# Mutations in a nanobody against a YCII-related domain-containing protein

The nanobody covered a mostly helical surface of its target, a YCII-related domain-containing protein from Saccharomycetaceae. One stretch of this surface offered small nonpolar residues alongside an asparagine and an aspartate. A second, further along the chain, contributed a glutamine and a methionine.

Target sequence: MSEYVVVIKDHAGAEKLREQHGPEHFGNIPPLVDAGIVVCGGAMFNEEGSPVGSHIQIVADSREQVLEMLKKDVFARENVWDLESAIIYKFDCAVRKPM

Starting nanobody: EVQLVESGGGLVQPGGSLRLSCAASGRTLGDSNMAWFRQAPGQEREFVAGIVAYNDYTLYADSVRGRFTNSRDNSKNTLYLQMNSLRAEDTAVYYCAAQDEKKGGSILDPNGLHYWGQGTLVTVSS

The predicted pose of the binder on its target:
Amino acid sequence: MSEYVVVIKDHAGAEKLREQHGPEHFGNIPPLVDAGIVVCGGAMFNEEGSPVGSHIQIVADSREQVLEMLKKDVFARENVWDLESAIIYKFDCAVRKPM
Amino acid sequence: EVQLVESGGGLVQPGGSLRLSCAASGRTLGDSNMAWFRQAPGQEREFVAGIVAYNDYTLYADSVRGRFTNSRDNSKNTLYLQMNSLRAEDTAVYYCAAQDEKKGGSILDPNGLHYWGQGTLVTVSS
Repeated sequence: MSEYVVVIKDHAGAEKLREQHGPEHFGNIPPLVDAGIVVCGGAMFNEEGSPVGSHIQIVADSREQVLEMLKKDVFARENVWDLESAIIYKFDCAVRKPM
Repeated sequence: EVQLVESGGGLVQPGGSLRLSCAASGRTLGDSNMAWFRQAPGQEREFVAGIVAYNDYTLYADSVRGRFTNSRDNSKNTLYLQMNSLRAEDTAVYYCAAQDEKKGGSILDPNGLHYWGQGTLVTVSS
């Protein structure tokens, strides 16, 4: 098991879809946090303050497992996320502090 | 209609073992997050063990870690709780619960579980 850093962009014009499916997306994050699978996550914003994608740090066995987890998310199923845009790397976390 | 039915409770001496079963019907629960909770008289329901469906990650309350094992047999649509080295403080009604993925929430919190069995009594007494 390794931690992975993920950056994934929304499809152009997906703002309304993100708003529509946000409750289901965010509602399914807590059990992944409970299990230690998701250790950090949130929305990314452009300079105008509009959401443009997501950042997630996921514990998984491989990059392929990370991609499979992303595909099961409502944001992937409902075409909020542009899965081809996903940047996924192993991450050796040197610092983690609560805000 | 989703139904969860617990079985396997009973009277056991301290240090003994029991295996609880939770049979699900009405839906395949292989993709559902599930948990065991317990409730002693006069107490709130307490998280015991959970299983996260995606990778079958299991998590445990500190009070049962190393003594209880949570597992799932998807071919039988059944969740198990193997309870070893039982203690008097483990006496409670044990509930199986499952999450509705449309609603979500923490599986450590009873409010994050949406389908509940009726419970099975475990009594640990010498």

Every structure and every effect on binding described here was computed, and none was measured. Residues were numbered sequentially along each chain, not by an antibody scheme. Each mutant was made from the best design so far, called the reference, and compared with it.

In the starting model, the binder's Asn33 in CDR1, Val52 in CDR2 and Ile107 in CDR3 gathered around target Pro31. Binder Leu59 and residues 106 to 108 met target Asp34, while binder Tyr54 reached target Gln65 and Met69.

Mutant 1. The valine 52 to threonine mutant looked like a worse binder than the reference in the prediction. Valine had rested against target Pro31 and Ala35, and with threonine the binder could not be placed reliably. Threonine has nearly the same shape but trades a methyl for a hydroxyl, which may have suited that nonpolar spot poorly in this pose.

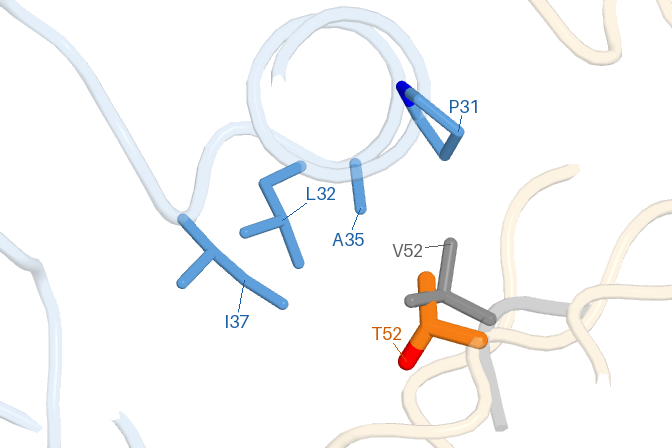
Valine 52 to threonine near target Pro31, Leu32, Ala35 and Ile37, with the old side chain in gray, the new one in orange and target residues in blue. Each close-up shows one of several predicted models, with close polar atoms joined by dashes; the text counts only contacts that most of the models share.

Mutant 2. Isoleucine 107 to proline lowered the predicted affinity relative to the reference. Isoleucine had touched target Pro31 and Asp34, and its backbone had formed a hydrogen bond to Asp34. No dependable complex emerged for the mutant. Proline lacks the amide hydrogen needed for such a bond, a likely contributor to the loss.

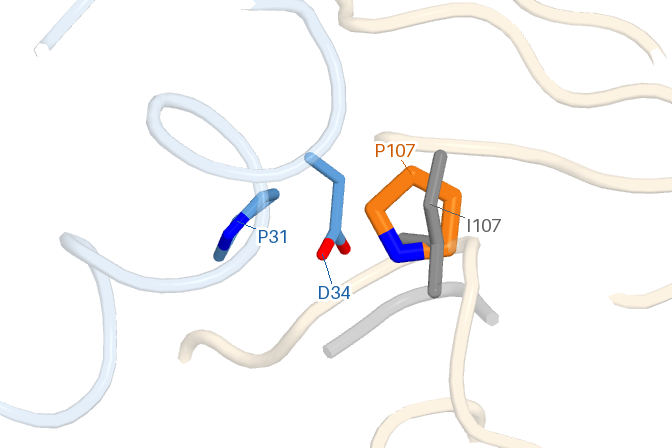
Isoleucine 107 to proline, overlaid on the reference pose beside target Pro31 and Asp34.

Mutant 3. For asparagine 33 to methionine, the computed result was a loss of binding relative to the reference. Asparagine had sat against target Pro31, whereas the mutant's position on the target was uncertain. The longer methionine may have been hard to accommodate where the three loops converged.

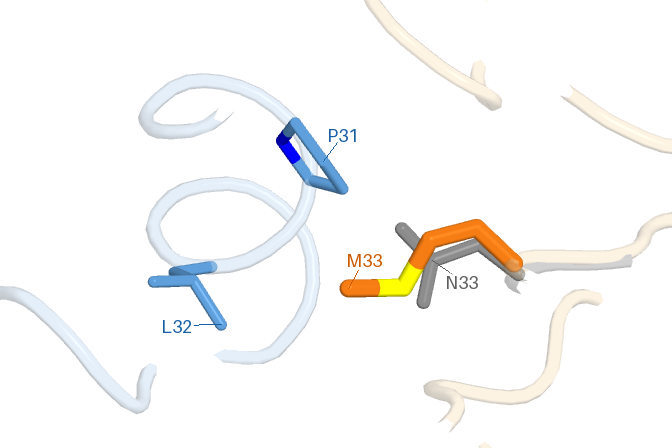
Asparagine 33 to methionine, overlaid on the reference pose with target Pro31 and Leu32.

Mutant 4. In the presence of tyrosine 54 to phenylalanine, leucine 59 to tyrosine and glycine 104 to threonine, modelled binding appeared diminished. In the reference, Tyr54 had lain along target Gln65 and Met69 and hydrogen bonded to the Gln65 backbone. Leu59 had touched target Asp34, and Gly104 had grazed target Gly27 and Asn28. The mutations removed a hydroxyl at 54 and added bulk at the other two sites, but without a trustworthy pose or separate tests, none could be singled out.

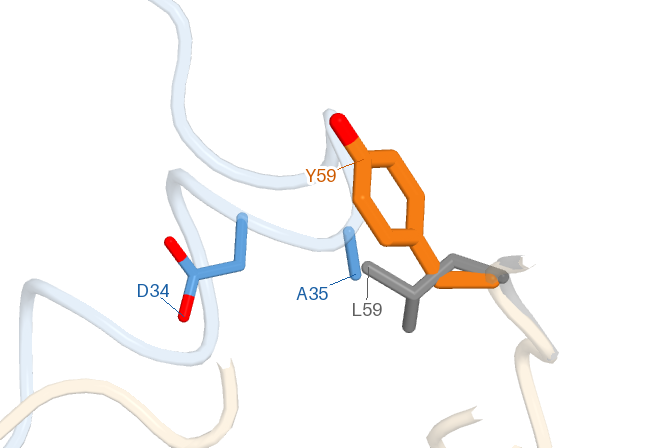
Leucine 59 to tyrosine, superposed on the reference pose near target Asp34 and Ala35.

Mutant 5. Glycine 105 to tyrosine was predicted to leave the nanobody less able to bind the target. This CDR3 glycine had come close enough to target Gly27 for a hydrogen bond between the two backbones. The mutant had no well-defined placement, perhaps because a large ring hindered that close approach or changed the shape of the loop.

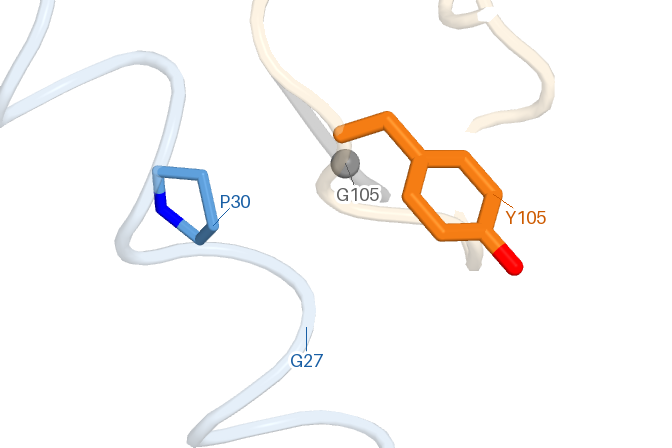
Glycine 105 to tyrosine, with target Gly27 and Pro30.

Mutant 6. Isoleucine 107 to leucine was, by computation, a probable improvement. Leucine kept the contact with target Pro31 and the backbone hydrogen bond to target Asp34, although it no longer leaned against the aspartate. Elsewhere, the backbone of binder Tyr54 gained a hydrogen bond to target Lys72, and binder Val52 lost touch with target Ala35. Moving the side-chain branch one carbon outward may have let the binder settle more favorably while keeping Pro31 covered. This mutant replaced the starting design as the reference.

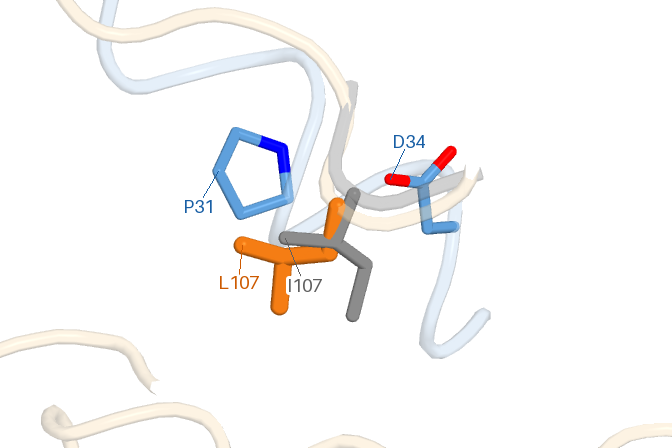
Isoleucine 107 to leucine, with target Pro31 and Asp34.

Mutant 7. The mutant combining tyrosine 57 to phenylalanine, glycine 104 to alanine and leucine 108 to lysine looked like a far worse binder than the reference when modelled. Tyr57 had covered target Ala35 and Ile37, Gly104 had brushed target Gly27, and Leu108 had rested on target Asp34. A lysine near an aspartate could in principle form a salt bridge, but no reliable complex was found, and the damage could not be assigned to any one mutation.

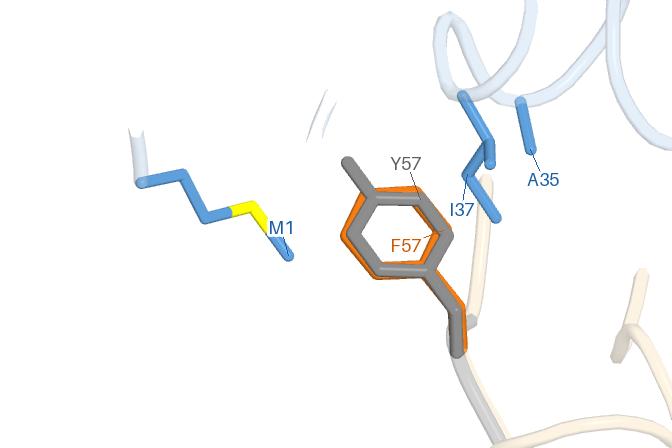
Tyrosine 57 to phenylalanine, with target Met1, Ala35 and Ile37.

Mutant 8. Leucine 59 to phenylalanine raised the predicted affinity relative to the reference. Leucine at this CDR2 position had contacted target Asp34, and phenylalanine extended that contact to Ala35. The broad, flat ring probably covered more of the helix, where alanine's small side chain left room for it. Phe59 joined Leu107 in the new reference.

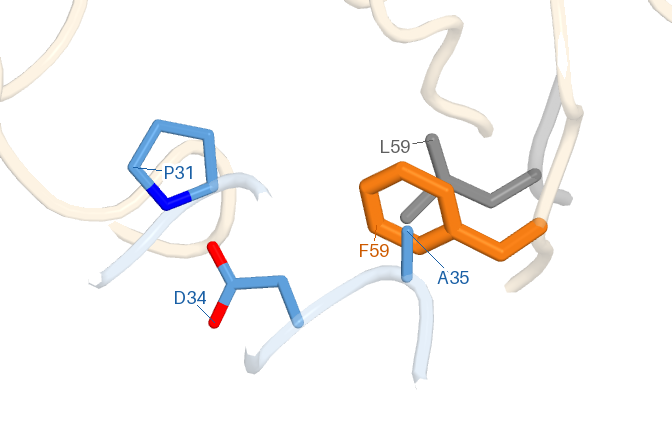
Leucine 59 to phenylalanine, with target Pro31, Asp34 and Ala35.

Mutant 9. For glycine 104 to valine, the result was a large loss in computed binding relative to the reference. Glycine had only skimmed target Gly27 and Asn28, so its contacts did little to explain why the mutant lacked a credible pose. The loop may have needed glycine's small size or backbone freedom, a reading consistent with the threonine and alanine in mutants 4 and 7.

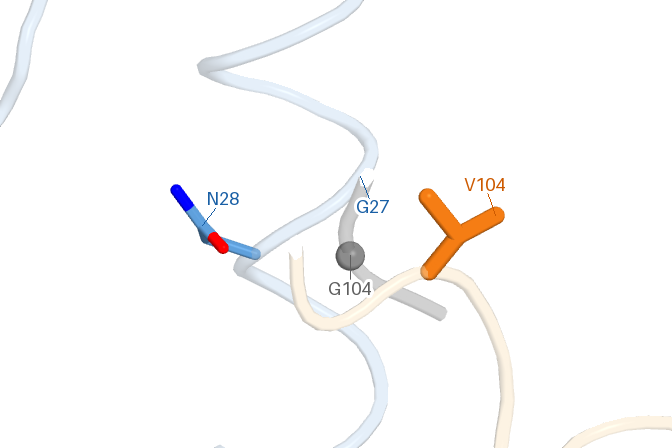
Glycine 104 to valine, with target Gly27 and Asn28.

Mutant 10. With phenylalanine 59 to leucine, leucine 107 to glycine and leucine 108 to tyrosine, predicted binding appeared greatly diminished. These mutations removed the ring from target Asp34 and Ala35, deleted a side chain that had met target Pro31, and enlarged another beside Asp34. The binder could no longer be positioned with confidence. Reduced nonpolar coverage was a plausible cause, though each mutation's share was unknown.

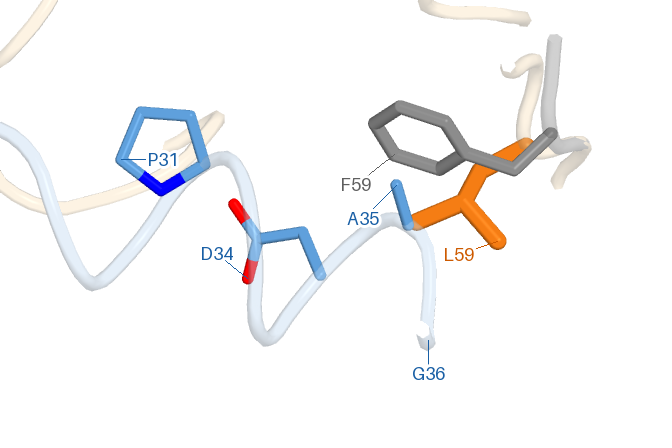
Phenylalanine 59 to leucine, overlaid on the reference pose with target Pro31, Asp34, Ala35 and Gly36.

Mutant 11. Glutamine 99 to proline, serine 106 to tyrosine and leucine 108 to phenylalanine were together predicted to leave the nanobody much less able to bind. Gln99 had made only glancing contact with target Asn28 and Pro31, while Ser106 had hydrogen bonded to target Asp34 and Leu108 had flanked it. The mutant gave no convincing pose. Two new rings may have disrupted the arrangement around the aspartate, but their effects were not separated from the proline's.

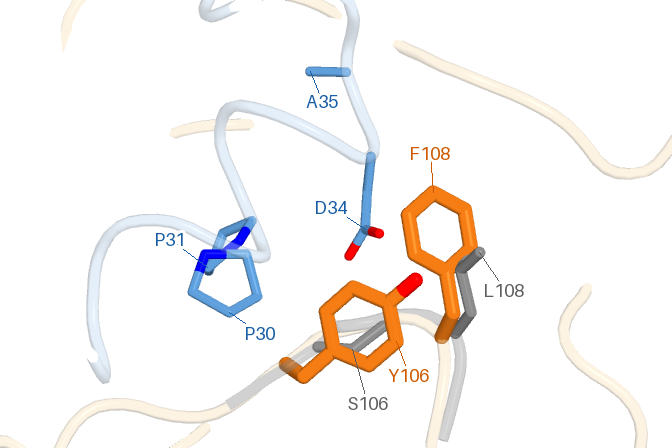
Serine 106 to tyrosine and leucine 108 to phenylalanine, superposed on the reference pose with target Pro30, Pro31, Asp34 and Ala35.

Mutant 12. Leucine 107 to serine was, by computation, a probable impairment, and a severe one. Leucine had covered target Pro31 while its backbone bonded to target Asp34, and with serine the binding geometry was unresolved. Since serine retains the amide hydrogen, the result suggested that this position also needed a sizeable nonpolar side chain.

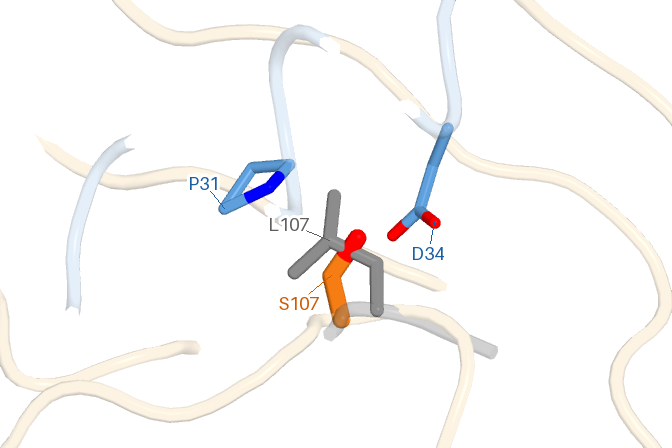
Leucine 107 to serine, overlaid on the reference pose beside target Pro31 and Asp34.

Mutant 13. The tyrosine 54 to lysine mutant looked like a far worse binder than the reference in the prediction. Tyrosine had lain against target Ile37 and Met69, with a hydrogen bond to the backbone of target Gln65 and another from its own backbone to target Lys72. No reliable placement survived the mutation. A flexible, positively charged chain was presumably a poor match for a partly nonpolar site next to another lysine.

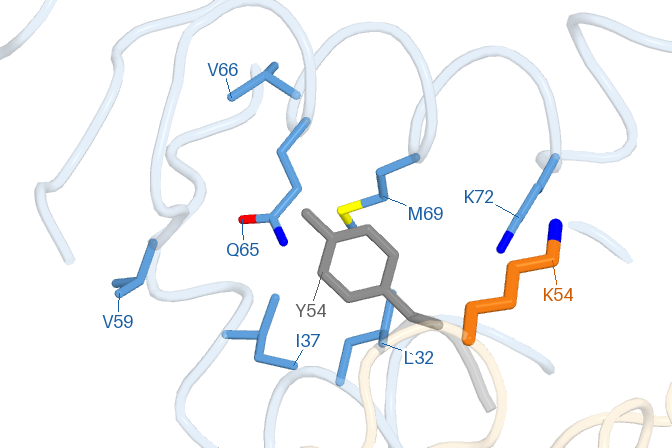
Tyrosine 54 to lysine, overlaid on the reference pose among target residues including Ile37, Gln65, Met69 and Lys72.

Mutant 14. Glutamine 99 to proline, this time alone, lowered the expected affinity relative to the reference. Glutamine's faint contact with target Asn28 and Pro31 gave way to a proline with no consistent partner on the target. Binder Val52 gained a contact with target Leu32, but binder Glu101 lost its backbone hydrogen bond to target Asn28. Proline may therefore have acted indirectly, by altering the path of CDR3.

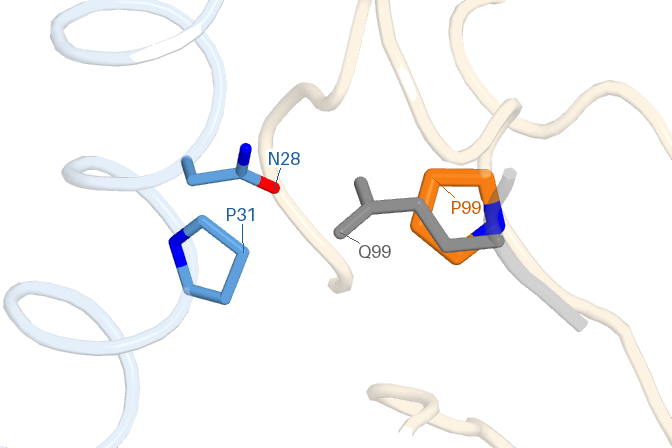
Glutamine 99 to proline, with target Asn28 and Pro31.

Mutant 15. For valine 52 to threonine, tyrosine 54 to asparagine and glutamate 101 to valine together, the result was a gain in predicted binding over the reference. The binder shifted on the target. Thr52 kept the contact with target Pro31 and exchanged Ala35 for Leu32. Asn54 gave up tyrosine's contacts with target Ile37 and Gln65, instead hydrogen bonding to the Met69 backbone and resting against Lys72. Where Glu101 had made a backbone hydrogen bond to target Asn28, Val101 nestled against target Glu24, Gly27 and Asn28.

Unmutated residues responded too. Binder Asn33 gained a hydrogen bond to target Asn28, and binder Asn55 both touched and hydrogen bonded to target Lys72. Binder Tyr57 left target Ala35, and binder Gly105 lost its bond to target Gly27. Removing a negative charge near target Glu24 may have helped, and the new pose may have accommodated the threonine that was unfavorable in mutant 1. No single mutation could be credited, and all three were carried into the reference.

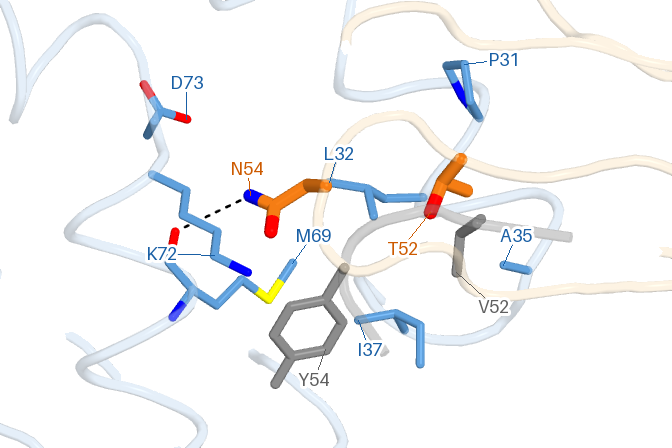
Tyrosine 54 to asparagine and valine 52 to threonine, among target residues including Pro31, Leu32, Met69 and Lys72.

Mutant 16. In the presence of tyrosine 57 to histidine, modelled binding appeared sharply diminished. In the shifted pose, tyrosine had lain across target Leu32 and Ile37, and the mutant could not be seated with any certainty. The smaller, more polar histidine ring probably covered these aliphatic side chains less well.

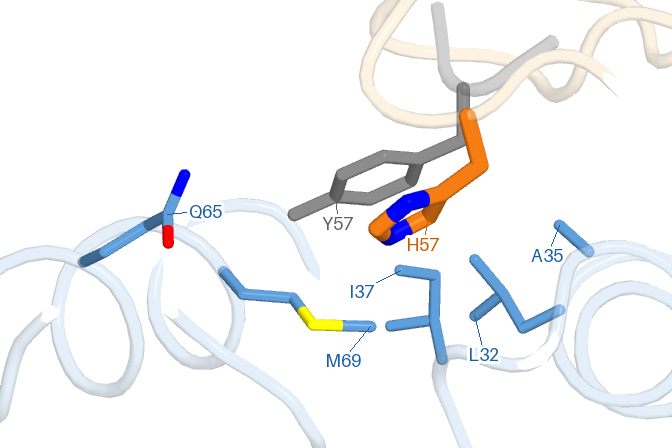
Tyrosine 57 to histidine, superposed on the reference pose with target Leu32, Ala35, Ile37, Gln65 and Met69.

Mutant 17. Phenylalanine 59 to isoleucine, leucine 107 to alanine and leucine 108 to tyrosine were predicted to leave the nanobody far less able to bind. Phe59 had covered target Asp34 and Ala35, Leu107 had met target Pro31, and Leu108 had bordered Asp34. No dependable complex was obtained. Shortening residue 107 echoed mutants 10 and 12, although the other two mutations could also have contributed.

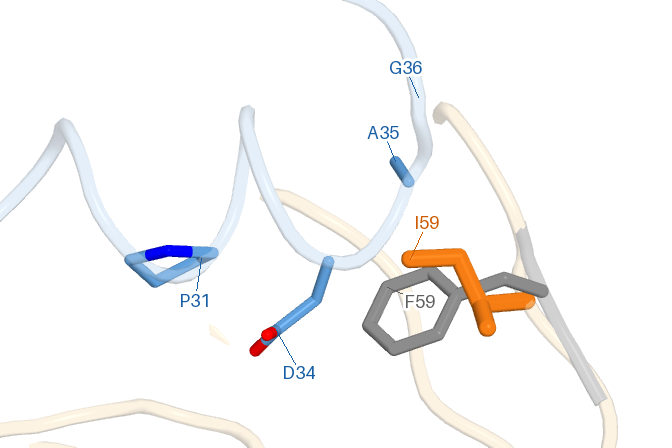
Phenylalanine 59 to isoleucine, overlaid on the reference pose with target Pro31, Asp34, Ala35 and Gly36.

Mutant 15 was the best design overall, differing from the start by Thr52, Asn54, Phe59, Val101 and Leu107. Its interface was modelled with confidence, and its predicted binding was far better than that of the starting nanobody.

Final nanobody: EVQLVESGGGLVQPGGSLRLSCAASGRTLGDSNMAWFRQAPGQEREFVAGITANNDYTFYADSVRGRFTNSRDNSKNTLYLQMNSLRAEDTAVYYCAAQDVKKGGSLLDPNGLHYWGQGTLVTVSS

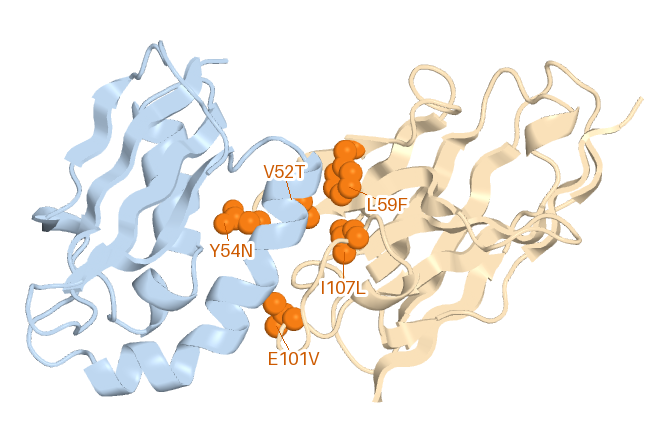
The whole final complex, with the target in pale blue, the binder in pale orange and the side chains that differ from the start as orange spheres.

The predictions favored a binder that enclosed target Pro31 and offered hydrogen bonds to target Asp34. Leucine at binder position 107 did both, through its side chain and backbone respectively. Binder Ser106 and Leu108 completed the surroundings of the aspartate, though neither was mutated alone. Large aromatic side chains were favored nearby, with binder Phe59 over target Asp34 and Ala35, and binder Tyr57 over target Leu32 and Ile37.

Three compact binder residues were favored as a set: Thr52 against target Pro31 and Leu32, polar Asn54 by target Met69 and Lys72, and nonpolar Val101 by target Glu24, Gly27 and Asn28. Hydrogen bonds from binder Asn33 and Asn55 accompanied that arrangement. In the backgrounds tested, the predictions argued against proline at 99 or 107, a small residue at 107, methionine at 33, lysine at 54, histidine at 57, and added bulk at the CDR3 glycines 104 and 105.